The target is a DUF86 domain-containing protein. The site considered here is a largely helical surface with an adjoining loop, and the binder is a nanobody.

Target sequence: MIKRYTEDYLRDIEEAIRLAVEFTEGMNFEAFCQDKKTIFAVTRAIQIIGEAVKKIPDYTRQEYPQVPWKEIAKMRDKVTHQYFSVKLNVVWDTVKQDLPFLSSLITTILVDFTNSSENNKNY

Starting nanobody: QLQLVESGGGLVQAGGSLRLSCTASGSAHYMGWFRQGPGKEREFVAYIYVSSGSTYYADSVKGRFTISRDNAKNTLYLQMNSLKSEDTAVYYCAAILEPNYLKRVWGKGTRVTVSS

Predicted starting complex, target first:
């Protein structure tokens, strides 16, 4: 069994964010609503984000109170109910408004983990 | 209920600078700026985490825009430098009141027009 660390889950979150933002680049909401392939890909990316955050230990969450951990964990729920057009607005707003901000937060944590790992190696 | 009042918008030449202000009637967990360009959706610009002063920016504005806050005046600022035509938008002040949620309280917005 390959052990996965908190940093691995954070990198999964960052990659999923990058992909969701990339997949919707150059689109408007009307184009997004008509592109079922992109909706599926973005929905999966958001599910990955919500699943990976559940693997982040509580002590890490407590160290970073600026991160909206509950909102990130709820992202899977947003896409589970995407059957209605109101849910497509929520998916779109998540990608355009929330994910770029969350990427900045996750990157900050990843830098801290990289610095801590380097310090530990220097013992 | 938290009230947010923006000011400082106007017409500016490309390459120019403009400073937006937002006065808040109370405290928030995050304060920040969004913008909505012609025919576009509202998009993230910058946030400041009120407790620590840590700042976060959209990639499109990094290095050009600076968010700051005056705690004594409970006023949020956005210094916008090296303005481009694509920065033309209504800029909205926003606040997040609860630490674990992204639900926002919005200001009414201030218009910024960047001309060639």
């Amino acid at each position: 069994m390959i052990k996965r660390y908190t940093e691995d889950y954070l990198r999964d979150i960052e990659e999923a964010i990058r992909l969701a933002v990339e997949f919707t680049e150059g689109m408007n909401f009307e184009a997004f609503c008509q592109d079922k392939k992109t909706i599926f890909a973005v929905t999966r990316a958001i599910q990955i984000i919500g699943e990976a955050v559940k693997k982040i230990p509580d002590y890490t969450r407590q160290e970073y109170p600026q991160v909206p951990w509950k909102e990130i964990a709820k992202m899977r729920d947003k896409v589970t109910h995407q059957y209605f057009s109101v849910k497509l607005n929520v998916v779109w707003d998540t990608v355009k408004q929330d994910l770029p901000f969350l990427s900045s937060l996750i990157t900050t944590i990843l830098v801290d983990f990289t610095n801590s790992s380097e310090n530990n190696k220097n013992y | 209920q938290l009230q947010l009042v923006e000011s400082g918008g106007g017409l500016v030449q490309a390459g120019g600078s403009l400073r937006l202000s937002c006065t808040a009637s109370g405290s928030a967990h995050y304060m920040g700026w969004f913008r909505q360009g012609p025919g576009k959706e509202r998009e993230f610009v910058a946030y400041i985490y009120v407790s620590s002063g840590s700042t976060y920016y959209a990639d499109s504005v990094k290095g050009r825009f600076t968010i700051s806050r005056d705690n004594a005046k409970n006023t949020l600022y956005l210094q916008m430098n090296s303005l481009k035509s694509e920065d033309t938008a209504v800029y909205y002040c926003a606040a997040i009141l609860e630490p674990n949620y992204l639900k926002r309280v919005w200001g009414k917005g201030t218009r910024v027009t960047v001309s060639s």

All structures and outcomes below are computed predictions, not measurements. Residues are numbered sequentially along each chain, not by an antibody scheme. Every substitution is in the binder, and each variant is built from and compared with the reference, the best design so far.

Would Tyr30Phe/Tyr47Arg/Tyr49Phe hurt how the starting binder sticks to the target? Yes, it is predicted to hurt badly. Binder Tyr30 hydrogen-bonds to the backbone of target Gln66, and the three tyrosines together cover target Gln66 and Phe101. The variant has no reliable placement. Removing two hydroxyls and putting a charge beside a nonpolar ring could both contribute.

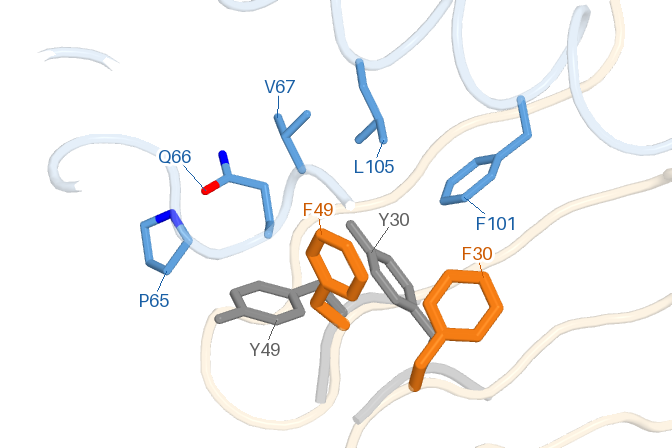
Tyr30Phe and Tyr49Phe on the reference pose near target Gln66 and Phe101, with old side chains gray, new ones orange and target residues blue. In every panel, a dashed line is a polar contact in that particular model; a bond that most other predictions lack is treated as absent in the text.

Does the Tyr49Gln variant retain less affinity than the reference? Yes, it is expected to retain less. Binder Tyr49 rests against target Gln66, and with glutamine the binding geometry becomes uncertain. A flexible amide probably supports this loop less well than a broad ring.

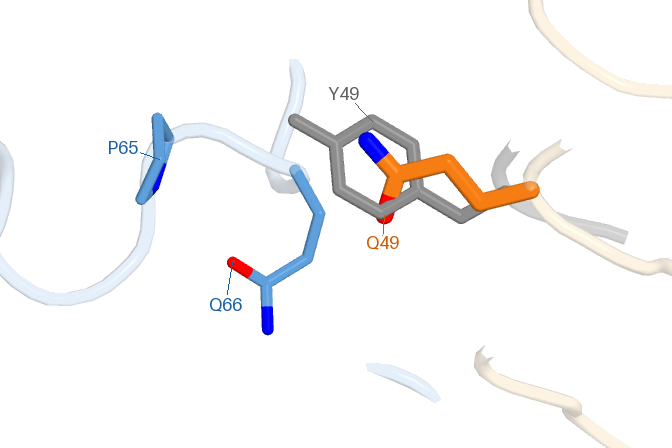
Tyr49Gln beside target Pro65 and Gln66.

In terms of binding, is Tyr56Phe an improvement or a regression? A predicted regression. Binder Tyr56 lies against target Phe101, Ser104 and Leu105, while the variant cannot be placed with confidence. Only the hydroxyl is removed, which suggests that it matters, although the contacts show no hydrogen bond to explain why.

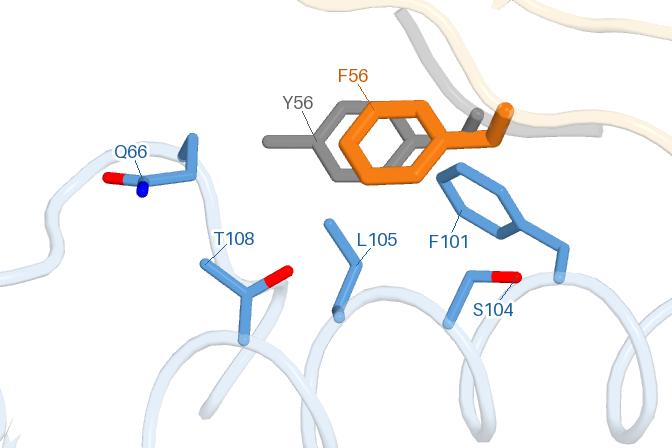
Tyr56Phe near target Phe101, Ser104 and Leu105.

Would Tyr101Ala weaken the binder's hold? No, it is predicted to help greatly. Binder Tyr101 only grazes target Pro68, Lys70, Glu71 and Lys74, and alanine still brushes Pro68 and Glu71. Binder Arg104 gains a hydrogen bond to target Gln97, while binder Asn100 loses its backbone bond with target Glu71. Removing a bulky, poorly engaged ring may let the binder's loop settle differently. This variant becomes the reference.

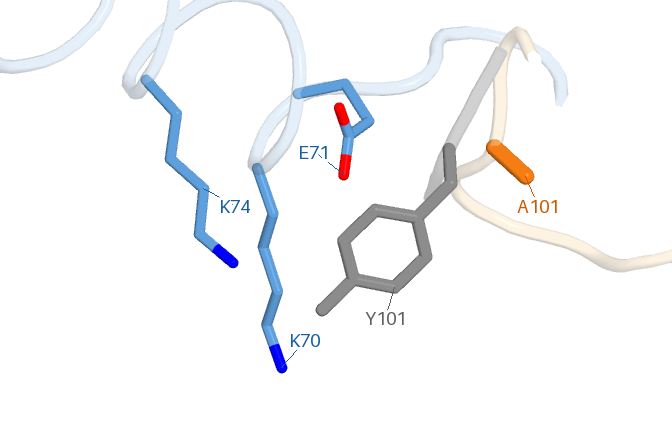
Tyr101Ala near target Lys70, Glu71 and Lys74.

Does Tyr56Thr/Asn100Tyr/Ala101Phe have less affinity than this new reference? Yes, far less is predicted. Binder Tyr56 meets target Ser104 and Leu105, and binder Asn100 hydrogen-bonds to the backbone of target Trp69 and Lys70. No dependable complex emerges for the variant. Lost packing at position 56 and crowding from two new neighboring rings are both plausible causes.

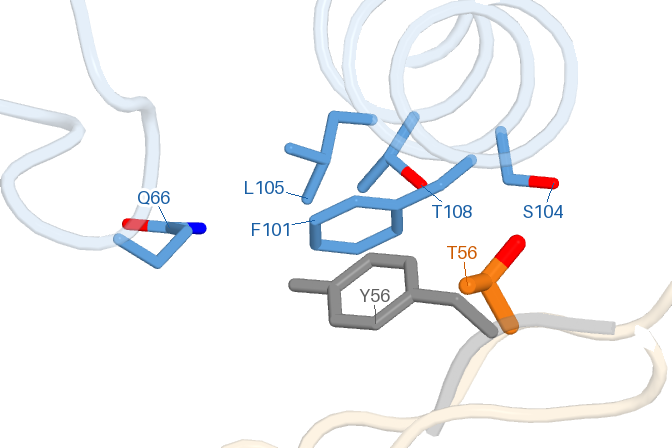
Tyr56Thr on the reference pose near target Phe101, Ser104 and Leu105.

Is Tyr56Asn a step forward or back for binding? A large step back, as modelled. Asparagine is polar but probably too short to cover target Ser104 and Leu105 as the ring does, and the variant's position is uncertain. Together with the phenylalanine result, this suggests that both ring and hydroxyl are useful.

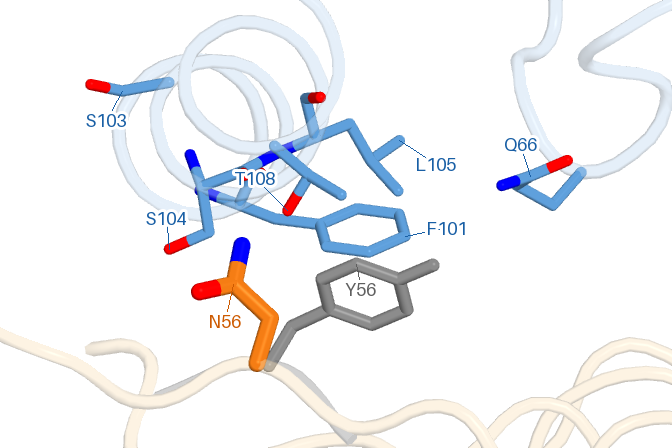
Tyr56Asn on the reference pose near target Ser104, Leu105 and Thr108.

Would His29Tyr hurt binding? No, it is expected to have no real effect. Binder His29 just skims target Pro65, and tyrosine finds no lasting partner, so little seems to be lost or gained. The reference keeps histidine.

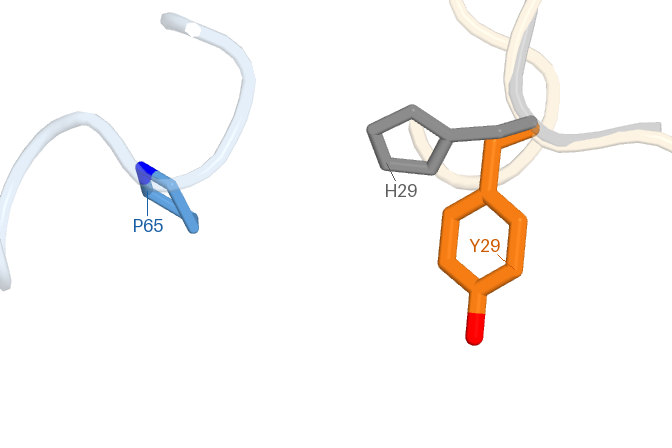
His29Tyr near target Pro65.

Does the Ile96Val variant retain less affinity than the reference? Yes, its predicted affinity is much lower. Binder Ile96 makes only glancing contact with target Phe101, yet trimming one carbon leaves no convincing bound arrangement. That contact does not explain so large an effect; isoleucine may support the binder's own loop.

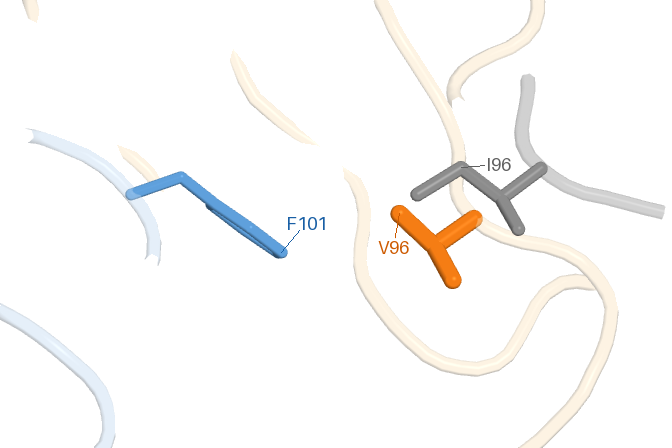
Ile96Val near target Phe101.

For binding, is Tyr47His an improvement or a regression? A large computed regression. Binder Tyr47 presses against target Phe101, whereas the histidine variant has no well-defined placement. A smaller, more polar ring is probably a poorer partner for this hydrophobic side chain.

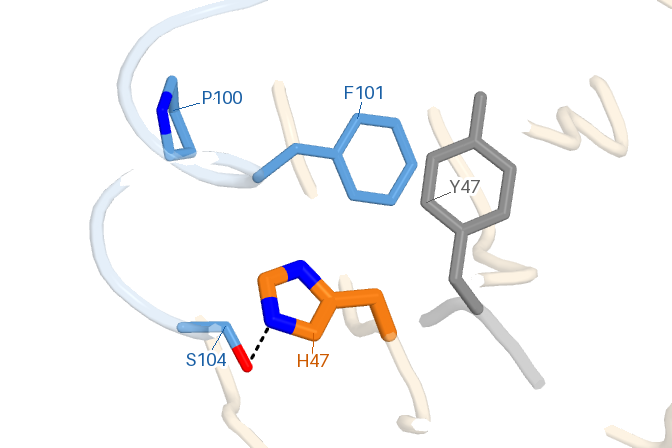
Tyr47His near target Pro100, Phe101 and Ser104.

Would Tyr47Ser/Asn100Ser/Arg104Met loosen the binder's grip? Yes, the predicted loss is large. These substitutions remove the ring against target Phe101, shorten the side chain that bonds to the backbone of target Trp69 and Lys70, and take away the charge that forms a salt bridge with target Asp98. The resulting complex is uncertain, and no single change can be blamed.

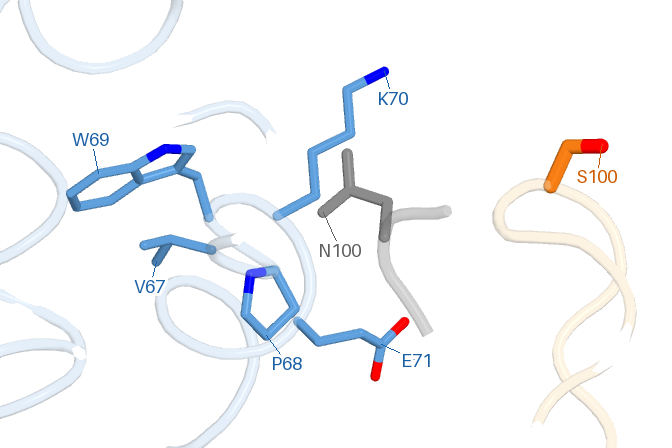
Asn100Ser on the reference pose near target Pro68, Trp69 and Lys70.

Does Ile96Pro/Leu102Thr/Arg104Pro keep less affinity than the reference? Yes, it is expected to keep far less. Binder Leu102 nestles among target Pro68, Glu71, Asp98, Phe101 and Leu102, and binder Arg104 engages target Gln97 and Asp98. The variant cannot be positioned reliably. Threonine may underfill the leucine's space, while the prolines remove a charge and could distort the loop.

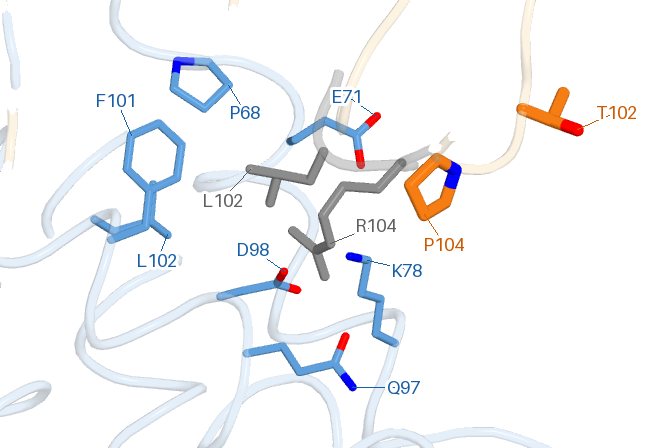
Leu102Thr and Arg104Pro on the reference pose near target Pro68, Asp98 and Phe101.

Is Lys103Asp a gain or a loss for binding? Neither; it is predicted to perform on par. Neither side chain holds a steady contact with the target, which probably explains why even a charge reversal is tolerated. The reference keeps lysine.

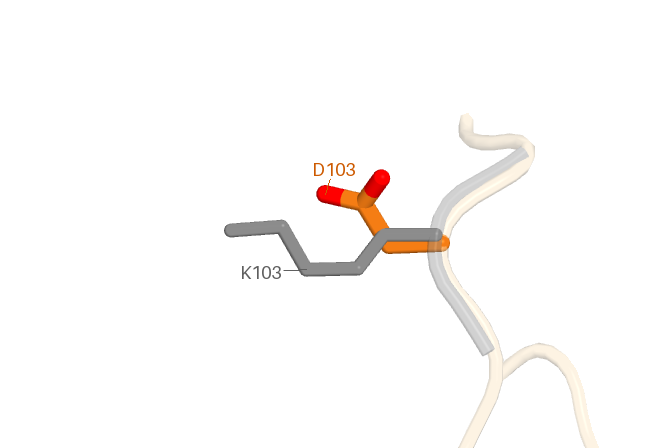
Lys103Asp, with no target residue close enough to be drawn.

Would Tyr49His/Ile96Leu/Arg104Leu hurt how the binder sticks? Yes, severely, according to the prediction. The ring against target Gln66 shrinks, the side chain near target Phe101 changes its branching, and leucine cannot replace the salt bridge to target Asp98. Any of these might contribute, and the variant offers no trustworthy geometry to inspect.

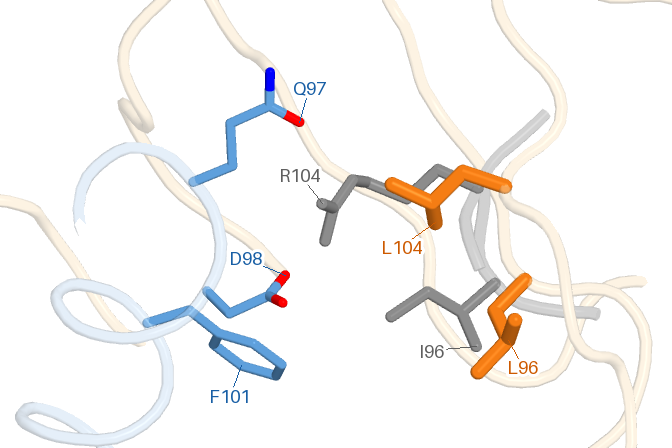
Arg104Leu and Ile96Leu on the reference pose near target Gln97, Asp98 and Phe101.

Does the Tyr47Leu variant retain less affinity than the reference? Yes, its modelled affinity falls sharply. Leucine offers a hydrophobic replacement for the ring on target Phe101, but the binder no longer settles into a clear position. Since histidine also fares poorly, the size and flat shape of tyrosine seem to count here.

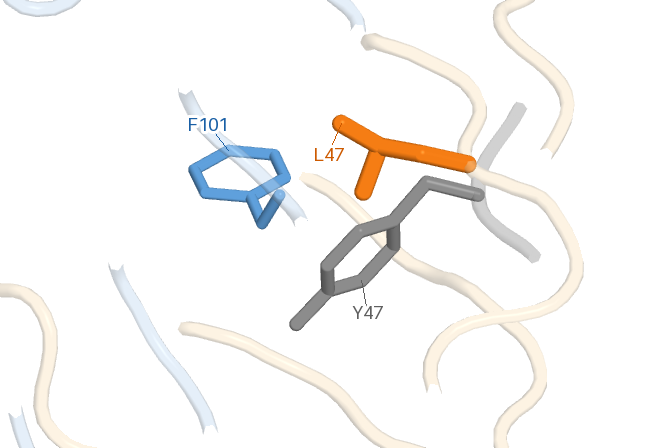
Tyr47Leu near target Phe101.

In terms of binding, is His29Tyr/Asn100Gly/Arg104Lys an improvement or a regression? A predicted improvement, and all three substitutions enter the reference. Binder Tyr29 has no stable contact. Binder Gly100 only brushes target Pro68 and Glu71, giving up the asparagine's hydrogen bonds. Binder Lys104 keeps the salt bridge to target Asp98 but not the bond to Gln97, and binder Tyr56 regains packing against target Phe101. Glycine's flexibility might ease the fit, but its share is not isolated, and the contacts do not clearly explain the gain.

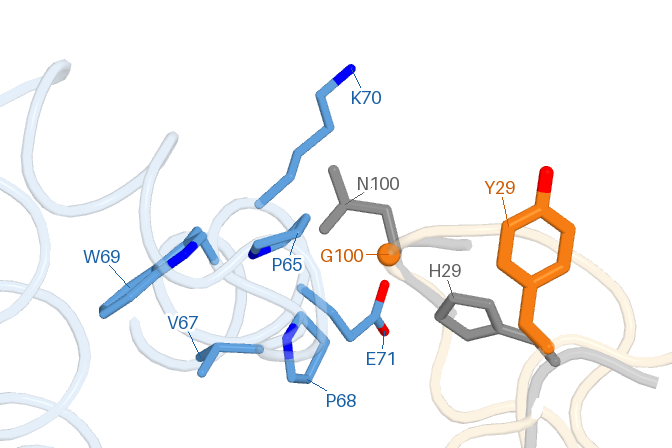
Asn100Gly and His29Tyr near target Pro65, Pro68, Lys70 and Glu71.

Would Tyr47Val/Leu102Arg/Lys104His impair binding? Yes, it is predicted to do so heavily. Valine lacks the ring that meets target Phe101, arginine brings a long, charged chain into the partly nonpolar space of binder Leu102, and mostly neutral histidine is a weak partner for target Asp98. With the variant's placement unresolved, all three remain possible causes.

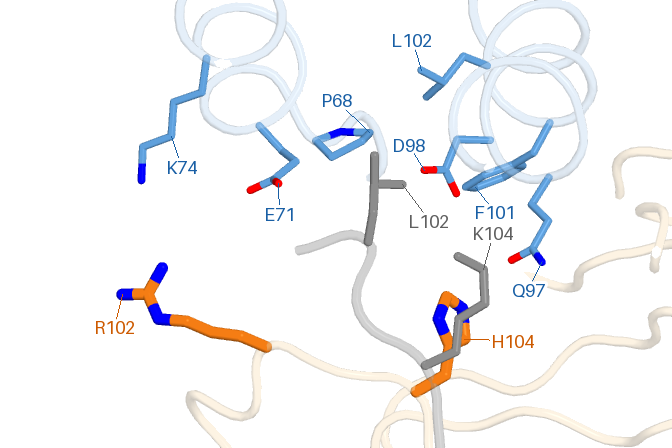
Leu102Arg and Lys104His on the reference pose near target Glu71, Asp98 and Phe101.

Does Gly100Tyr leave less affinity than the reference has? Yes, far less is expected. Tyrosine touches target Val67, Pro68 and Glu71 only lightly, adding little to glycine's faint contacts. The ring apparently earns no useful packing, and it may keep the binder's backbone from approaching closely.

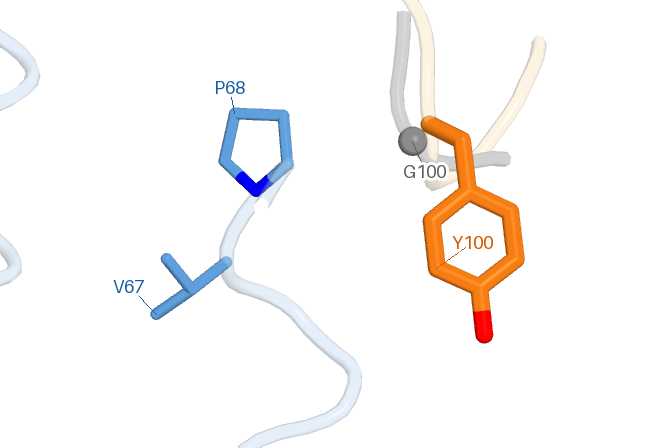
Gly100Tyr near target Val67 and Pro68.

Is Ala101Tyr a step forward or back for binding? A step forward, as modelled, and it becomes the reference. Alanine merely grazes target Pro68, whereas tyrosine lies against target Lys70 and Lys74, whose long side chains can suit an aromatic face. Binder Tyr29 also now rests on target Gln66 and hydrogen-bonds to the backbone of Pro65 and Gln66. Removing this same binder Tyr101 helped earlier, so its value appears to depend on the intervening substitutions, perhaps the neighboring glycine.

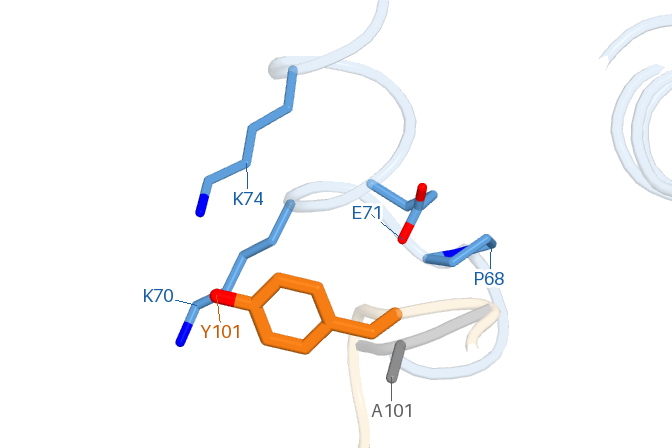
Ala101Tyr near target Pro68, Lys70 and Lys74.

Would Tyr29Ser hurt the binder's hold? Yes, it is predicted to hurt. Binder Tyr29 reaches the backbone of target Pro65, Gln66 and Val67, while the shorter serine makes no lasting contact. Target Lys70 also loses its backbone bond with binder Gly100 and its packing with binder Tyr101. A tyrosine that made no difference earlier now seems to help steady the interface.

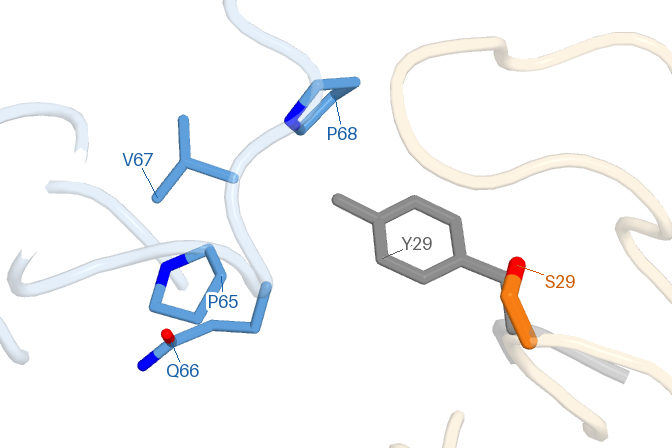
Tyr29Ser near target Pro65, Gln66 and Val67.

The best design overall is the Ala101Tyr variant. It differs from the start by His29Tyr/Asn100Gly/Arg104Lys, has a confidently modelled interface, and is predicted to bind far better.

Its sequence: QLQLVESGGGLVQAGGSLRLSCTASGSAYYMGWFRQGPGKEREFVAYIYVSSGSTYYADSVKGRFTISRDNAKNTLYLQMNSLKSEDTAVYYCAAILEPGYLKKVWGKGTRVTVSS

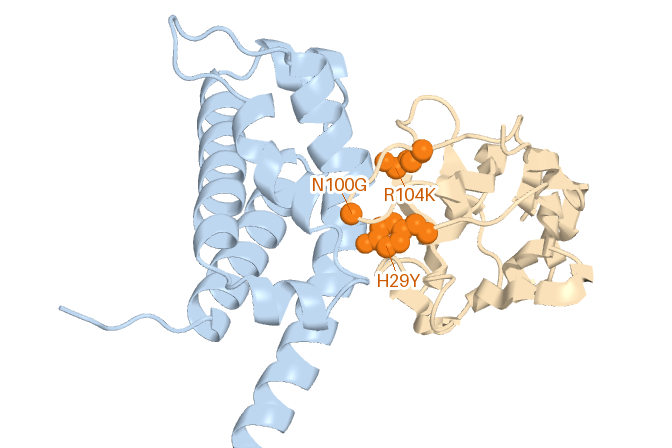
The whole final complex, with the target pale blue, the binder pale orange and side chains that differ from the start as orange spheres.

The predictions favor a binder that surrounds target Phe101 with aromatic and hydrophobic side chains: binder Tyr30, Phe44, Tyr47, Tyr56 and Leu102. Tyrosine outperforms each single replacement tried at positions 47 and 56, and nearby binder Ile96 is preferred to valine despite its light contact. Binder Phe44 was never varied, nor were Phe34 and Glu41, which meet target Gln97 and Trp92.

Along the target loop at Gln66, the predictions favor tyrosines at binder positions 29, 30 and 49 for packing, with the first two also bonding to the target's backbone. Near target Lys70, Glu71 and Lys74, they favor binder Gly100, whose backbone hydrogen-bonds to the first two, followed by Tyr101. Opposite target Asp98, every reference carries a positive side chain at binder position 104, although that position never changed alone.

The predictions argue against shrinking the tyrosines that pack on the target or adding bulk at binder position 100. Less directly, they discourage a polar residue at binder position 102 or loss of charge at 104. They also favor judging a side chain in context, since binder positions 29 and 101 change in value as the rest of the design changes.